# Designing a Minibinder Against RecO, One Step at a Time

The target is the DNA repair protein RecO from Bacillaceae, possibly only one domain of it. In bacteria, RecO helps load the recombinase RecA onto single-stranded DNA.

Target sequence: MLEKVKGIVLKTQEYGETHKIVTLFGEQTGKITAIARGANKPRSKMTAITQPFIYAENFLYLNARGLSTLQQGDVIDSFRGIREDIIKTAYAAYIAELTDKIMERHEADAFLFKQLYLTLKEYLRVKNQQFRL

The site is mostly helical. One stretch, from Ile86 to Ile102, offers greasy and aromatic side chains such as Ile87, Tyr91, Tyr94, Ile95 and Leu98. A second, from Phe111 to Arg125, mixes Leu112 with polar Gln115 and Thr119, then acidic Glu122 and aromatic Tyr123. Between them, a loop carries the acidic residues Glu104, Glu107 and Asp109.

The binder is a 79-residue minibinder whose three helices all touch this site.

Starting binder sequence: YLEERLEEVEEKKKEALEKIDDDDDDDDDDKRKNLRKILRKFLDEIIEVKDNDDDYEVVHEKIADLFEKFLDDLKEELQ

Structures and outcomes alike are computed: each effect on binding comes from modelling, not from an experiment. Each step tests its replacements on the working design, meaning the best version so far.

## Step 1: Leu2Phe, Ile20Asn and Lys50Asp

What is the predicted binding consequence of combining Leu2Phe and Ile20Asn in helix 1 with Lys50Asp in helix 2?

Decline. Phe2 still rests on the target's Ile87, as Leu2 does. Asn20 has little left of the contact Ile20 makes with the target's Lys101, and the neighbouring Asp21 loses its salt bridge to that lysine. Lys50 pairs with the target's Glu122, whereas Asp50 makes no steady contact, probably because two negative charges repel. Leu35 gains contact with Ile102. The starting binder remains the working design.

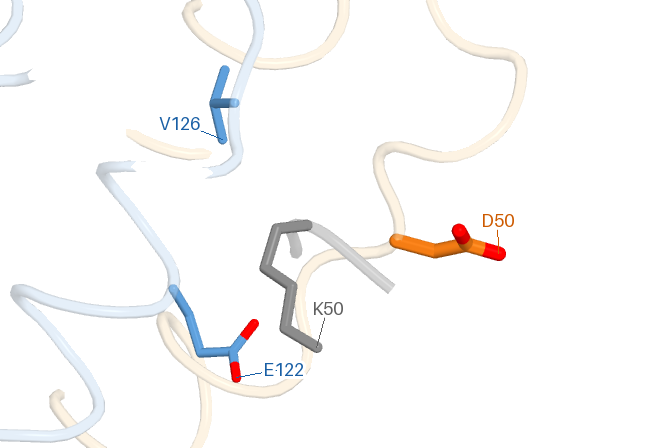
Close-up of Lys50Asp, with the old side chain in gray, the new one in orange and the target's Glu122 and Val126 in blue. These views use one predicted model apiece and draw its polar contacts as dashes; the discussion ignores those that don't recur across predictions.

## Step 2: Glu10Leu and Leu35Ile

What happens to predicted affinity for the target when Glu10Leu (helix 1) and Leu35Ile (helix 2) are introduced together?

Affinity falls sharply. In the working design, Glu10 lies against the target's Tyr94, and Leu35 only grazes Ile102. The model of the variant is too uncertain to read new contacts from, so nothing here explains the size of the drop or divides it between the two replacements. Neither is kept.

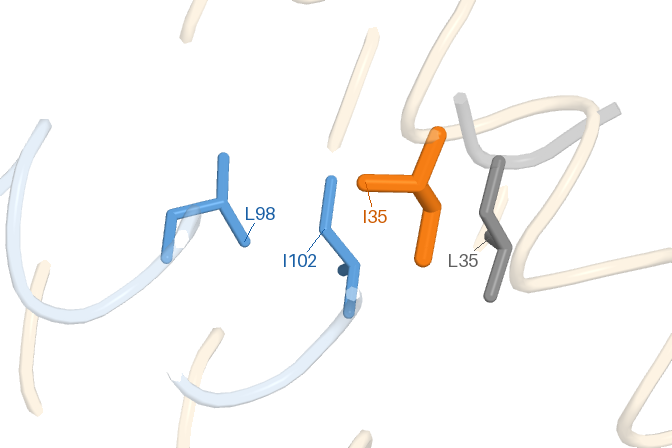
Close-up of Leu35Ile near the target's Leu98 and Ile102.

## Step 3: Arg40Lys and Lys50Phe

Imagine a version of this binder that differs from the working design only by Arg40Lys and Lys50Phe, both in helix 2. How would its predicted affinity compare?

Higher than the reference. Lys40 keeps the salt bridge to the target's Asp109, the backbone hydrogen bond to Gln115 and the packing there, and adds contact with Leu112. Phe50 gives up Lys50's salt bridge to Glu122 but spreads over Thr119, Glu122, Tyr123 and Val126. That broader contact may outweigh the lost charge pair, even though Ile46 loses Thr119. Both replacements are carried forward, their separate shares unknown.

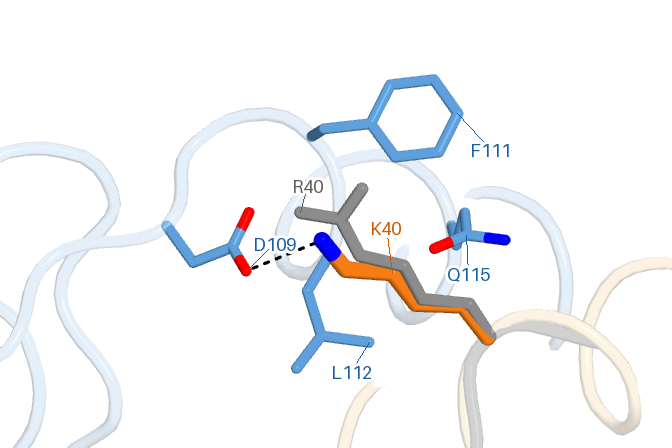
Close-up of Arg40Lys with the target's Asp109, Phe111, Leu112 and Gln115.

## Step 4: Arg36Phe, Leu39Ile and Phe70Pro

Verdict on Arg36Phe and Leu39Ile in helix 2, joined by Phe70Pro in helix 3?

Strongly detrimental, by prediction. Arg36 packs against the target's Met103 and forms a salt bridge with Glu107. Leu39 sits among Thr99, Ile102 and Leu112, and Phe70 covers Leu98. None of the replacements can be placed reliably in the modelled complex. Proline commonly disrupts a helix, which may contribute, but the three changes are not separated. The working design stays as it is.

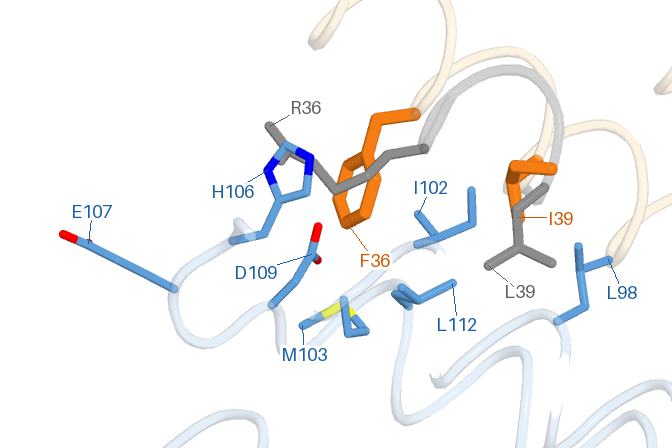
Close-up of Arg36Phe and Leu39Ile, with target residues including Ile102, Met103, Glu107 and Leu112.

## Step 5: Leu6Arg and Arg32Asn

What is the predicted binding consequence of Leu6Arg in helix 1 with Arg32Asn in helix 2?

None, or close to it. Arg6 covers the same target residues as Leu6, namely Ala90, Tyr91 and Tyr94, and adds a hydrogen bond to Tyr94. Asn32 replaces Arg32's salt bridge to Glu104 with a hydrogen bond. Since each new side chain still finds a partner, the near-tie is plausible. Neither replacement is carried forward.

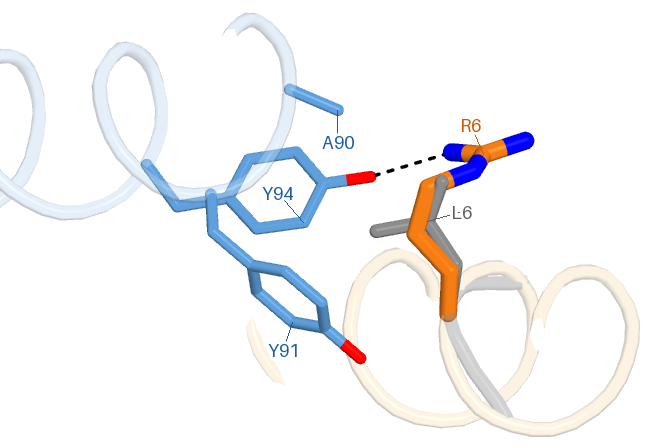
Close-up of Leu6Arg with the target's Ala90, Tyr91 and Tyr94.

## Step 6: Asp21Ala, Leu39Pro and Phe70Met

What happens to predicted affinity when Asp21Ala (helix 1), Leu39Pro (helix 2) and Phe70Met (helix 3) enter together?

Affinity falls sharply. Beforehand, Asp21 pairs with the target's Lys101, Leu39 fills the space by Thr99, Ile102 and Leu112, and Phe70 lies on Leu98. Afterwards the predicted binding arrangement is not dependable enough to describe. A proline within helix 2 is a likely source of trouble, though the test does not isolate it. All three replacements are dropped.

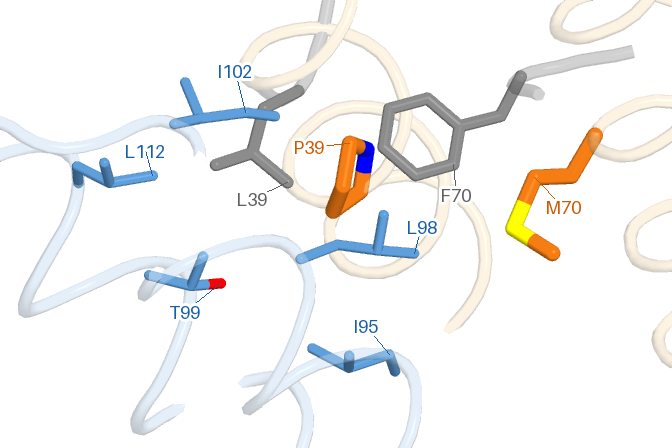
Close-up of Leu39Pro and Phe70Met, the variant laid onto the earlier design's pose, with target residues including Leu98, Ile102 and Leu112.

## Step 7: Arg5Leu and Ala64Phe

Imagine a binder that differs from the working design only by Arg5Leu in helix 1 and Ala64Phe in helix 3. How would its predicted affinity compare?

Comparable, roughly unchanged. Arg5 and Ala64 both sit at the margin of the target's Tyr91, making only marginal contact, and so do Leu5 and Phe64. With so little altered at the interface, a small effect is unsurprising. The working design is retained.

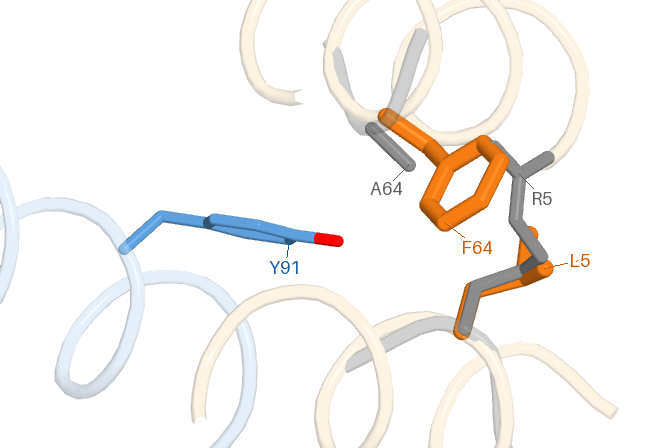
Close-up of Arg5Leu and Ala64Phe beside the target's Tyr91.

## Step 8: Glu10Leu and His60Gln

Verdict on Glu10Leu in helix 1 combined with His60Gln in helix 3?

Strongly detrimental, by prediction. Leu10 still packs against the target's Tyr94 but loses Glu10's hydrogen bond to it. Gln60 keeps the hydrogen bond to Tyr123 and the contact with Ile87, yet gives up Tyr91. Nearby, Ile47 trades Thr119 for Gln115, Tyr56 trades Gln129 for Val126, and Asp51 no longer sits close to like-charged Glu122. These shifts look too modest to account for so large a drop. Neither replacement is kept.

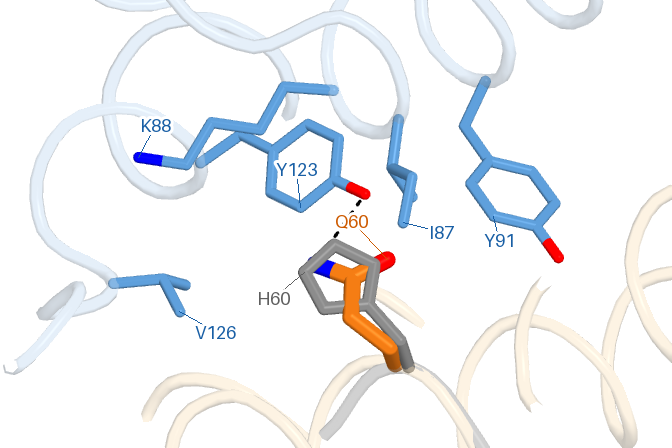
Close-up of His60Gln with target residues including Ile87, Tyr91 and Tyr123.

## Step 9: Lys40Met and Leu43Val

What is the predicted binding consequence of Lys40Met and Leu43Val, both in helix 2?

Decline, and a large one. Lys40 holds the target's Asp109 through a salt bridge and also touches Leu112 and Gln115, while Leu43 packs on Gln115 and Thr119. The variant's contacts cannot be read with confidence. Methionine carries no charge to pair with Asp109, which may matter, but Leu43Val could equally be involved. The working design keeps Lys40 and Leu43.

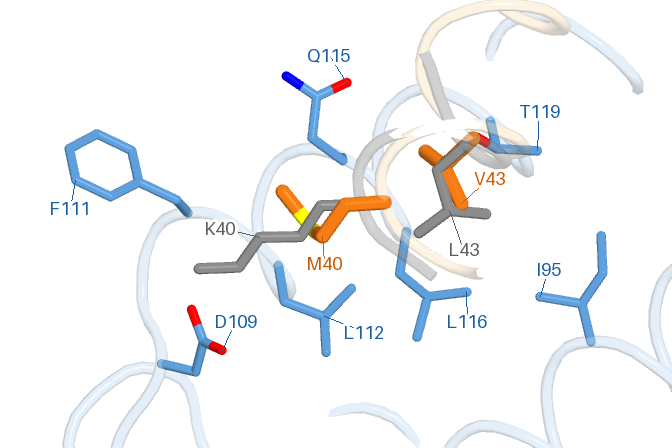
Close-up of Lys40Met and Leu43Val, with target residues including Asp109, Leu112, Gln115 and Thr119.

## Step 10: Arg36Asn and Leu74Arg

What happens to predicted affinity when Arg36Asn (helix 2) and Leu74Arg (helix 3) are introduced?

Affinity falls sharply. Arg36 forms a salt bridge with the target's Glu107 and packs on Met103, and Leu74 rests on Ile102. Where Asn36 and Arg74 end up is unclear from the model. Asparagine is uncharged, so it cannot replace the salt bridge to Glu107. That is one plausible cause, not separated from the change at position 74. Both replacements are set aside.

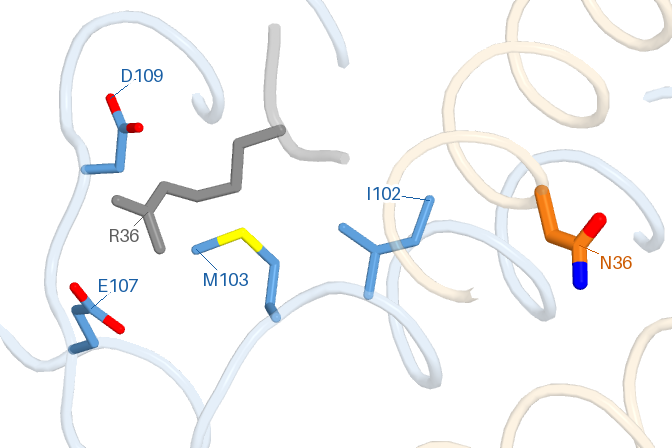
Close-up of Arg36Asn, the variant laid onto the earlier design's pose, with the target's Ile102, Met103, Glu107 and Asp109.

## Step 11: Leu17Val, Leu39Phe and His60Gln

Imagine a binder that differs from the working design only by Leu17Val, Leu39Phe and His60Gln, one in each helix. How would its predicted affinity compare?

Much lower than the reference. Val17 keeps the target's Glu97 but loses Leu98 and Lys101, as might be expected of a smaller side chain. Phe39 holds Leu39's contacts with Thr99, Ile102 and Leu112 and adds Leu98. Gln60 keeps Tyr123 but loses Ile87 and Tyr91. Leu6 also shifts from Ala90, Tyr91 and Tyr94 to Ile86 and Ile87, while Val9 gains Ala90. The combined result cannot be assigned to one change, and none is carried forward.

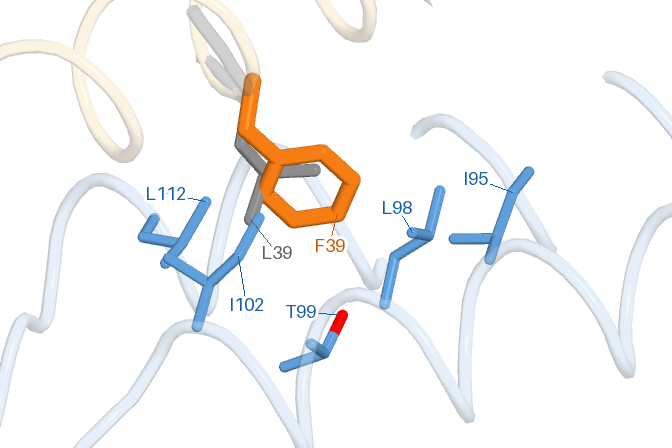
Close-up of Leu39Phe with target residues including Leu98, Thr99, Ile102 and Leu112.

## Step 12: Val9Gly, Lys40Arg and Leu43Met

Verdict on Val9Gly in helix 1 with Lys40Arg and Leu43Met in helix 2?

Detrimental, by prediction. Val9 packs on the target's Tyr91 and Tyr94; Gly9, having no side chain, makes no steady contact, which may be part of the cost. Arg40 preserves the links to Asp109 and Gln115 while exchanging Leu112 for Phe111. Met43 swaps Thr119 for Ile95, Leu112 and Leu116. Elsewhere, Leu2 loses Ile87 and Leu71 loses Leu98. The working design is unchanged.

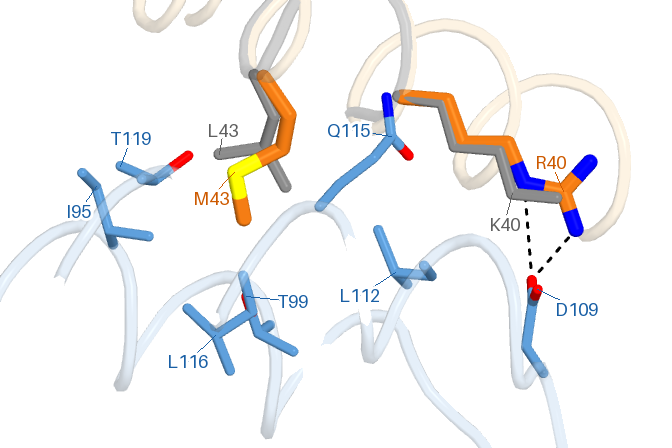
Close-up of Leu43Met and Lys40Arg, with target residues including Ile95, Asp109, Leu112 and Gln115.

## Step 13: Tyr56His and Phe67Val

What is the predicted binding consequence of Tyr56His and Phe67Val, both in helix 3?

Decline, again large. Tyr56 hydrogen-bonds to the target's Asp85 and packs near Asn128 and Gln129. Phe67 lies across Tyr91, Tyr94 and Ile95. The new side chains have no trustworthy modelled position. Valine is smaller than phenylalanine and lacks its ring, so weaker cover of the two tyrosines is a reasonable suspicion, though not a separated cause. Both original residues stay.

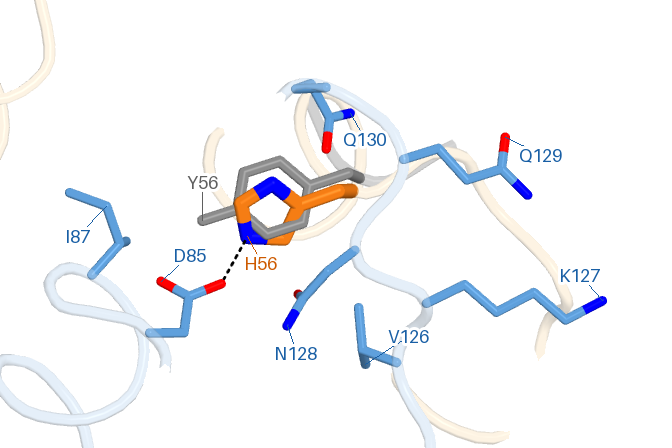
Close-up of Tyr56His, with target residues including Asp85, Val126, Asn128 and Gln129.

## Step 14: Asp26Glu and Phe50Tyr

What happens to predicted affinity when Asp26Glu, in a loop, and Phe50Tyr, in helix 2, are introduced?

Affinity holds steady. Residue 26 has no steady contact with the target before or after. Tyr50 stays on Thr119, Glu122, Tyr123 and Val126, and its side chain adds a hydrogen bond to the backbone of Thr119. Asp51 also no longer sits close to like-charged Glu122. Keeping an aromatic ring at position 50 probably preserves most of what Phe50 provides. The working design retains Asp26 and Phe50.

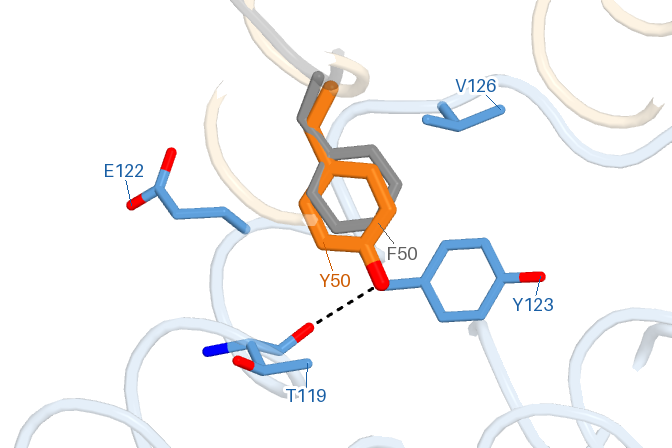
Close-up of Phe50Tyr with the target's Thr119, Glu122, Tyr123 and Val126.

## Step 15: Arg5Phe, Tyr56Phe and Leu74Asn

Imagine a binder that differs from the working design only by Arg5Phe in helix 1 and by Tyr56Phe and Leu74Asn in helix 3. How would its predicted affinity compare?

Much lower than the reference. Phe5 gains firm contact with the target's Ile87 and Tyr91. Phe56, lacking tyrosine's hydroxyl, loses the hydrogen bond to Asp85 and packs on Ile87 and Val126 instead. Asn74 loses Ile102. Leu6 moves off Ala90, Tyr91 and Tyr94 onto Ile86, while Val9 gains Ala90 and Ala16 gains Tyr94. The missing hydrogen bond may count, but three changes are entangled. None is kept.

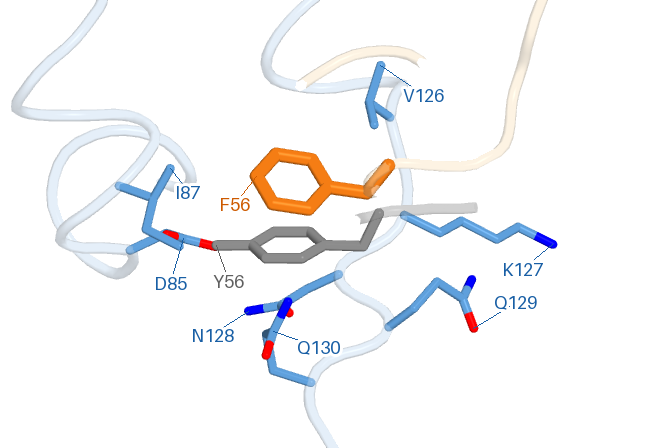
Close-up of Tyr56Phe, with target residues including Asp85, Ile87, Val126 and Asn128.

## Step 16: Glu10Gln, Leu39Glu and Phe50Thr

Verdict on Glu10Gln in helix 1 with Leu39Glu and Phe50Thr in helix 2?

Strongly detrimental, by prediction. Gln10 stays on the target's Tyr94 without the hydrogen bond. Glu39 still touches Thr99, Ile102 and Leu112 and gains a hydrogen bond to Thr99, yet a charged group suits greasy Ile102 and Leu112 poorly, which may help explain the fall. Thr50 loses Thr119 but keeps Glu122, Tyr123 and Val126. Other losses include Arg32's salt bridge to Glu104 and Lys40's backbone hydrogen bond to Gln115. The working design stands.

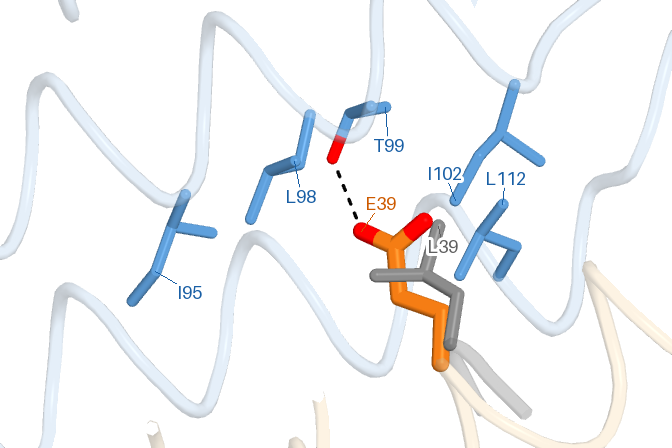
Close-up of Leu39Glu with target residues including Leu98, Thr99, Ile102 and Leu112.

## Step 17: Leu39Phe, Asp44Glu and Phe50Gln

What is the predicted binding consequence of Leu39Phe, Asp44Glu and Phe50Gln, all in helix 2?

None, or nearly so. Phe39 keeps Leu39's contacts and adds the target's Leu98, which Lys13, Leu17 and Leu71 give up. Glu44 loses Asp44's hydrogen bond to Gln115. Gln50 loses Val126, but its side chain hydrogen-bonds to the backbone of Thr119. Asp51 gains a salt bridge to Arg125. Gains and losses may simply offset one another. The working design does not change.

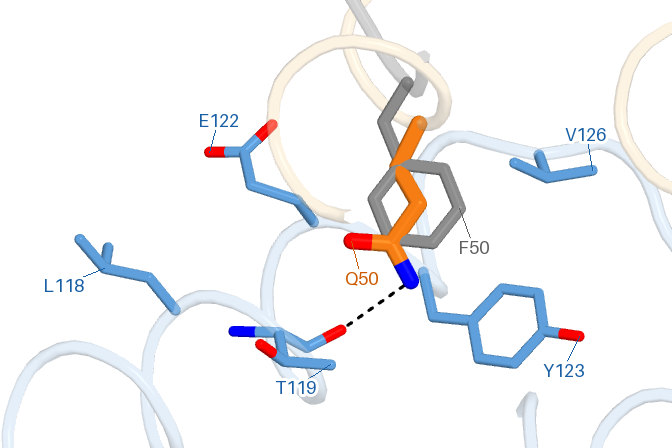
Close-up of Phe50Gln, with target residues including Thr119, Glu122, Tyr123 and Val126.

## Step 18: Leu2Asp, Leu6Val and Asp51Arg

What happens to predicted affinity when Leu2Asp and Leu6Val, in helix 1, join Asp51Arg in helix 2?

Affinity rises strongly. Asp51 sits near the target's Glu122, like charge facing like; Arg51 forms a salt bridge with it instead, a change that plausibly helps. Asp2 packs on Ile86 as well as Ile87. Val6 leaves Tyr91 and Tyr94 for Ile86 and Ile87, keeping Ala90. Arg5 gains Ile87, Val9 trades Tyr94 for Ala90, and Lys12 gains a backbone hydrogen bond to Tyr94, while Glu10 loses its contacts there. All three replacements are carried forward, with no way to apportion the gain.

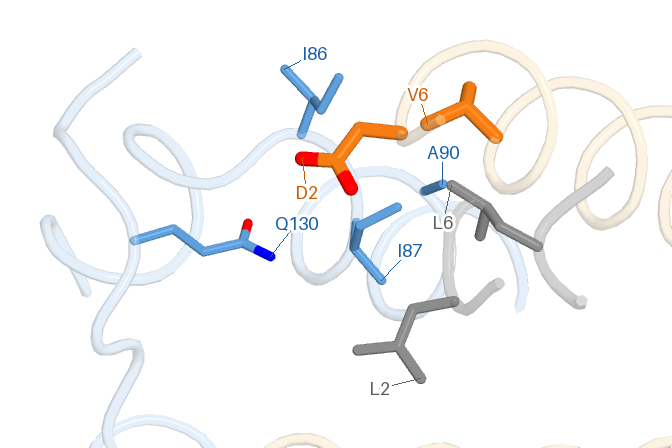
Close-up of Leu6Val and Leu2Asp, the old binder laid onto the new pose, with the target's Ile86, Ile87, Ala90 and Gln130.

## Step 19: Arg36Lys and His60Asn

Imagine a binder that differs from the working design only by Arg36Lys in helix 2 and His60Asn in helix 3. How would its predicted affinity compare?

Comparable, roughly unchanged. Lys36 keeps the target's Met103 and the salt bridge to Glu107, and adds one to Asp109; retaining the positive charge probably matters most. Asn60 keeps the hydrogen bond to Tyr123 but loses Ile87 and Tyr91. Tyr56 gains Lys88, Ile63 gains Tyr123, and Phe50 loses Val126. Arg36 and His60 remain.

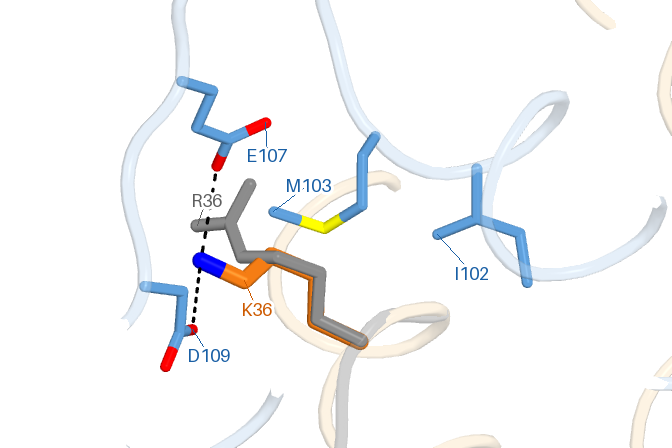
Close-up of Arg36Lys with the target's Ile102, Met103, Glu107 and Asp109.

## The best design

The best design overall is the one reached at step 18. It carries Leu2Asp, Leu6Val, Arg40Lys, Lys50Phe and Asp51Arg, and is predicted to bind far better than the starting binder.

Final binder sequence: YDEERVEEVEEKKKEALEKIDDDDDDDDDDKRKNLRKILKKFLDEIIEVFRNDDDYEVVHEKIADLFEKFLDDLKEELQ

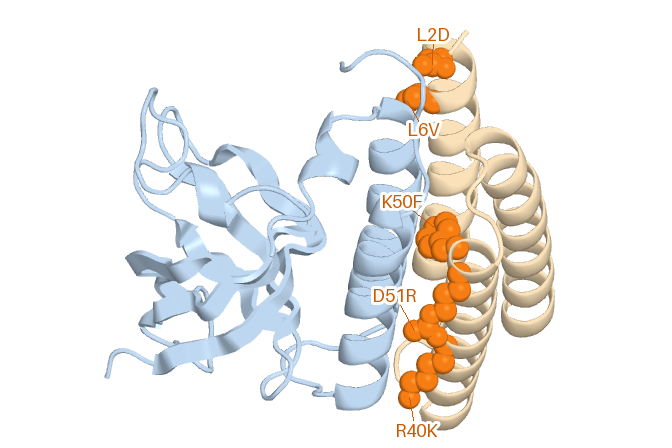
The whole final complex, target in pale blue and binder in pale orange, with the side chains that differ from the start shown as orange spheres.

## What this target wants from a binder

The predictions favor a helix 2 that answers the target's acidic residues with positive charge. Position 36 faces Glu107, and lysine serves about as well as arginine. Position 40 faces Asp109, where both lysine and arginine keep the salt bridge. Position 51 faces Glu122, where arginine arrives with the largest gain, though in company.

Between these, position 39 needs a greasy side chain against Ile102 and Leu112. Leucine is the safest choice, phenylalanine gives mixed results, and isoleucine, proline and glutamate appear only in combinations that fall sharply. Leucine is also the safer choice at 43. Position 50 favors broad contact around Tyr123: phenylalanine and tyrosine fare alike, and glutamine holds up in one combination.

On helix 3, Phe67 and Phe70 cover Tyr91, Tyr94, Ile95 and Leu98, while Tyr56 hydrogen-bonds to Asp85. Every combination that alters them falls sharply, but none isolates them. Position 60 is less clear: asparagine is tolerated, while glutamine appears only in poor combinations.

Helix 1 is more forgiving in places. Position 6 accepts leucine, arginine or valine, and position 5 accepts leucine. Leu17 and Val9 look worth keeping, on shared evidence. Position 10 is unresolved, since its replacements accompany large drops, yet the best design loses Glu10's contact with Tyr94.

The main things to avoid are proline inside a helix, negative charge facing Glu122, and loss of the positive charges facing Glu107 and Asp109. Most of these lessons come from replacements made together, so they are best treated as guides for single-change tests.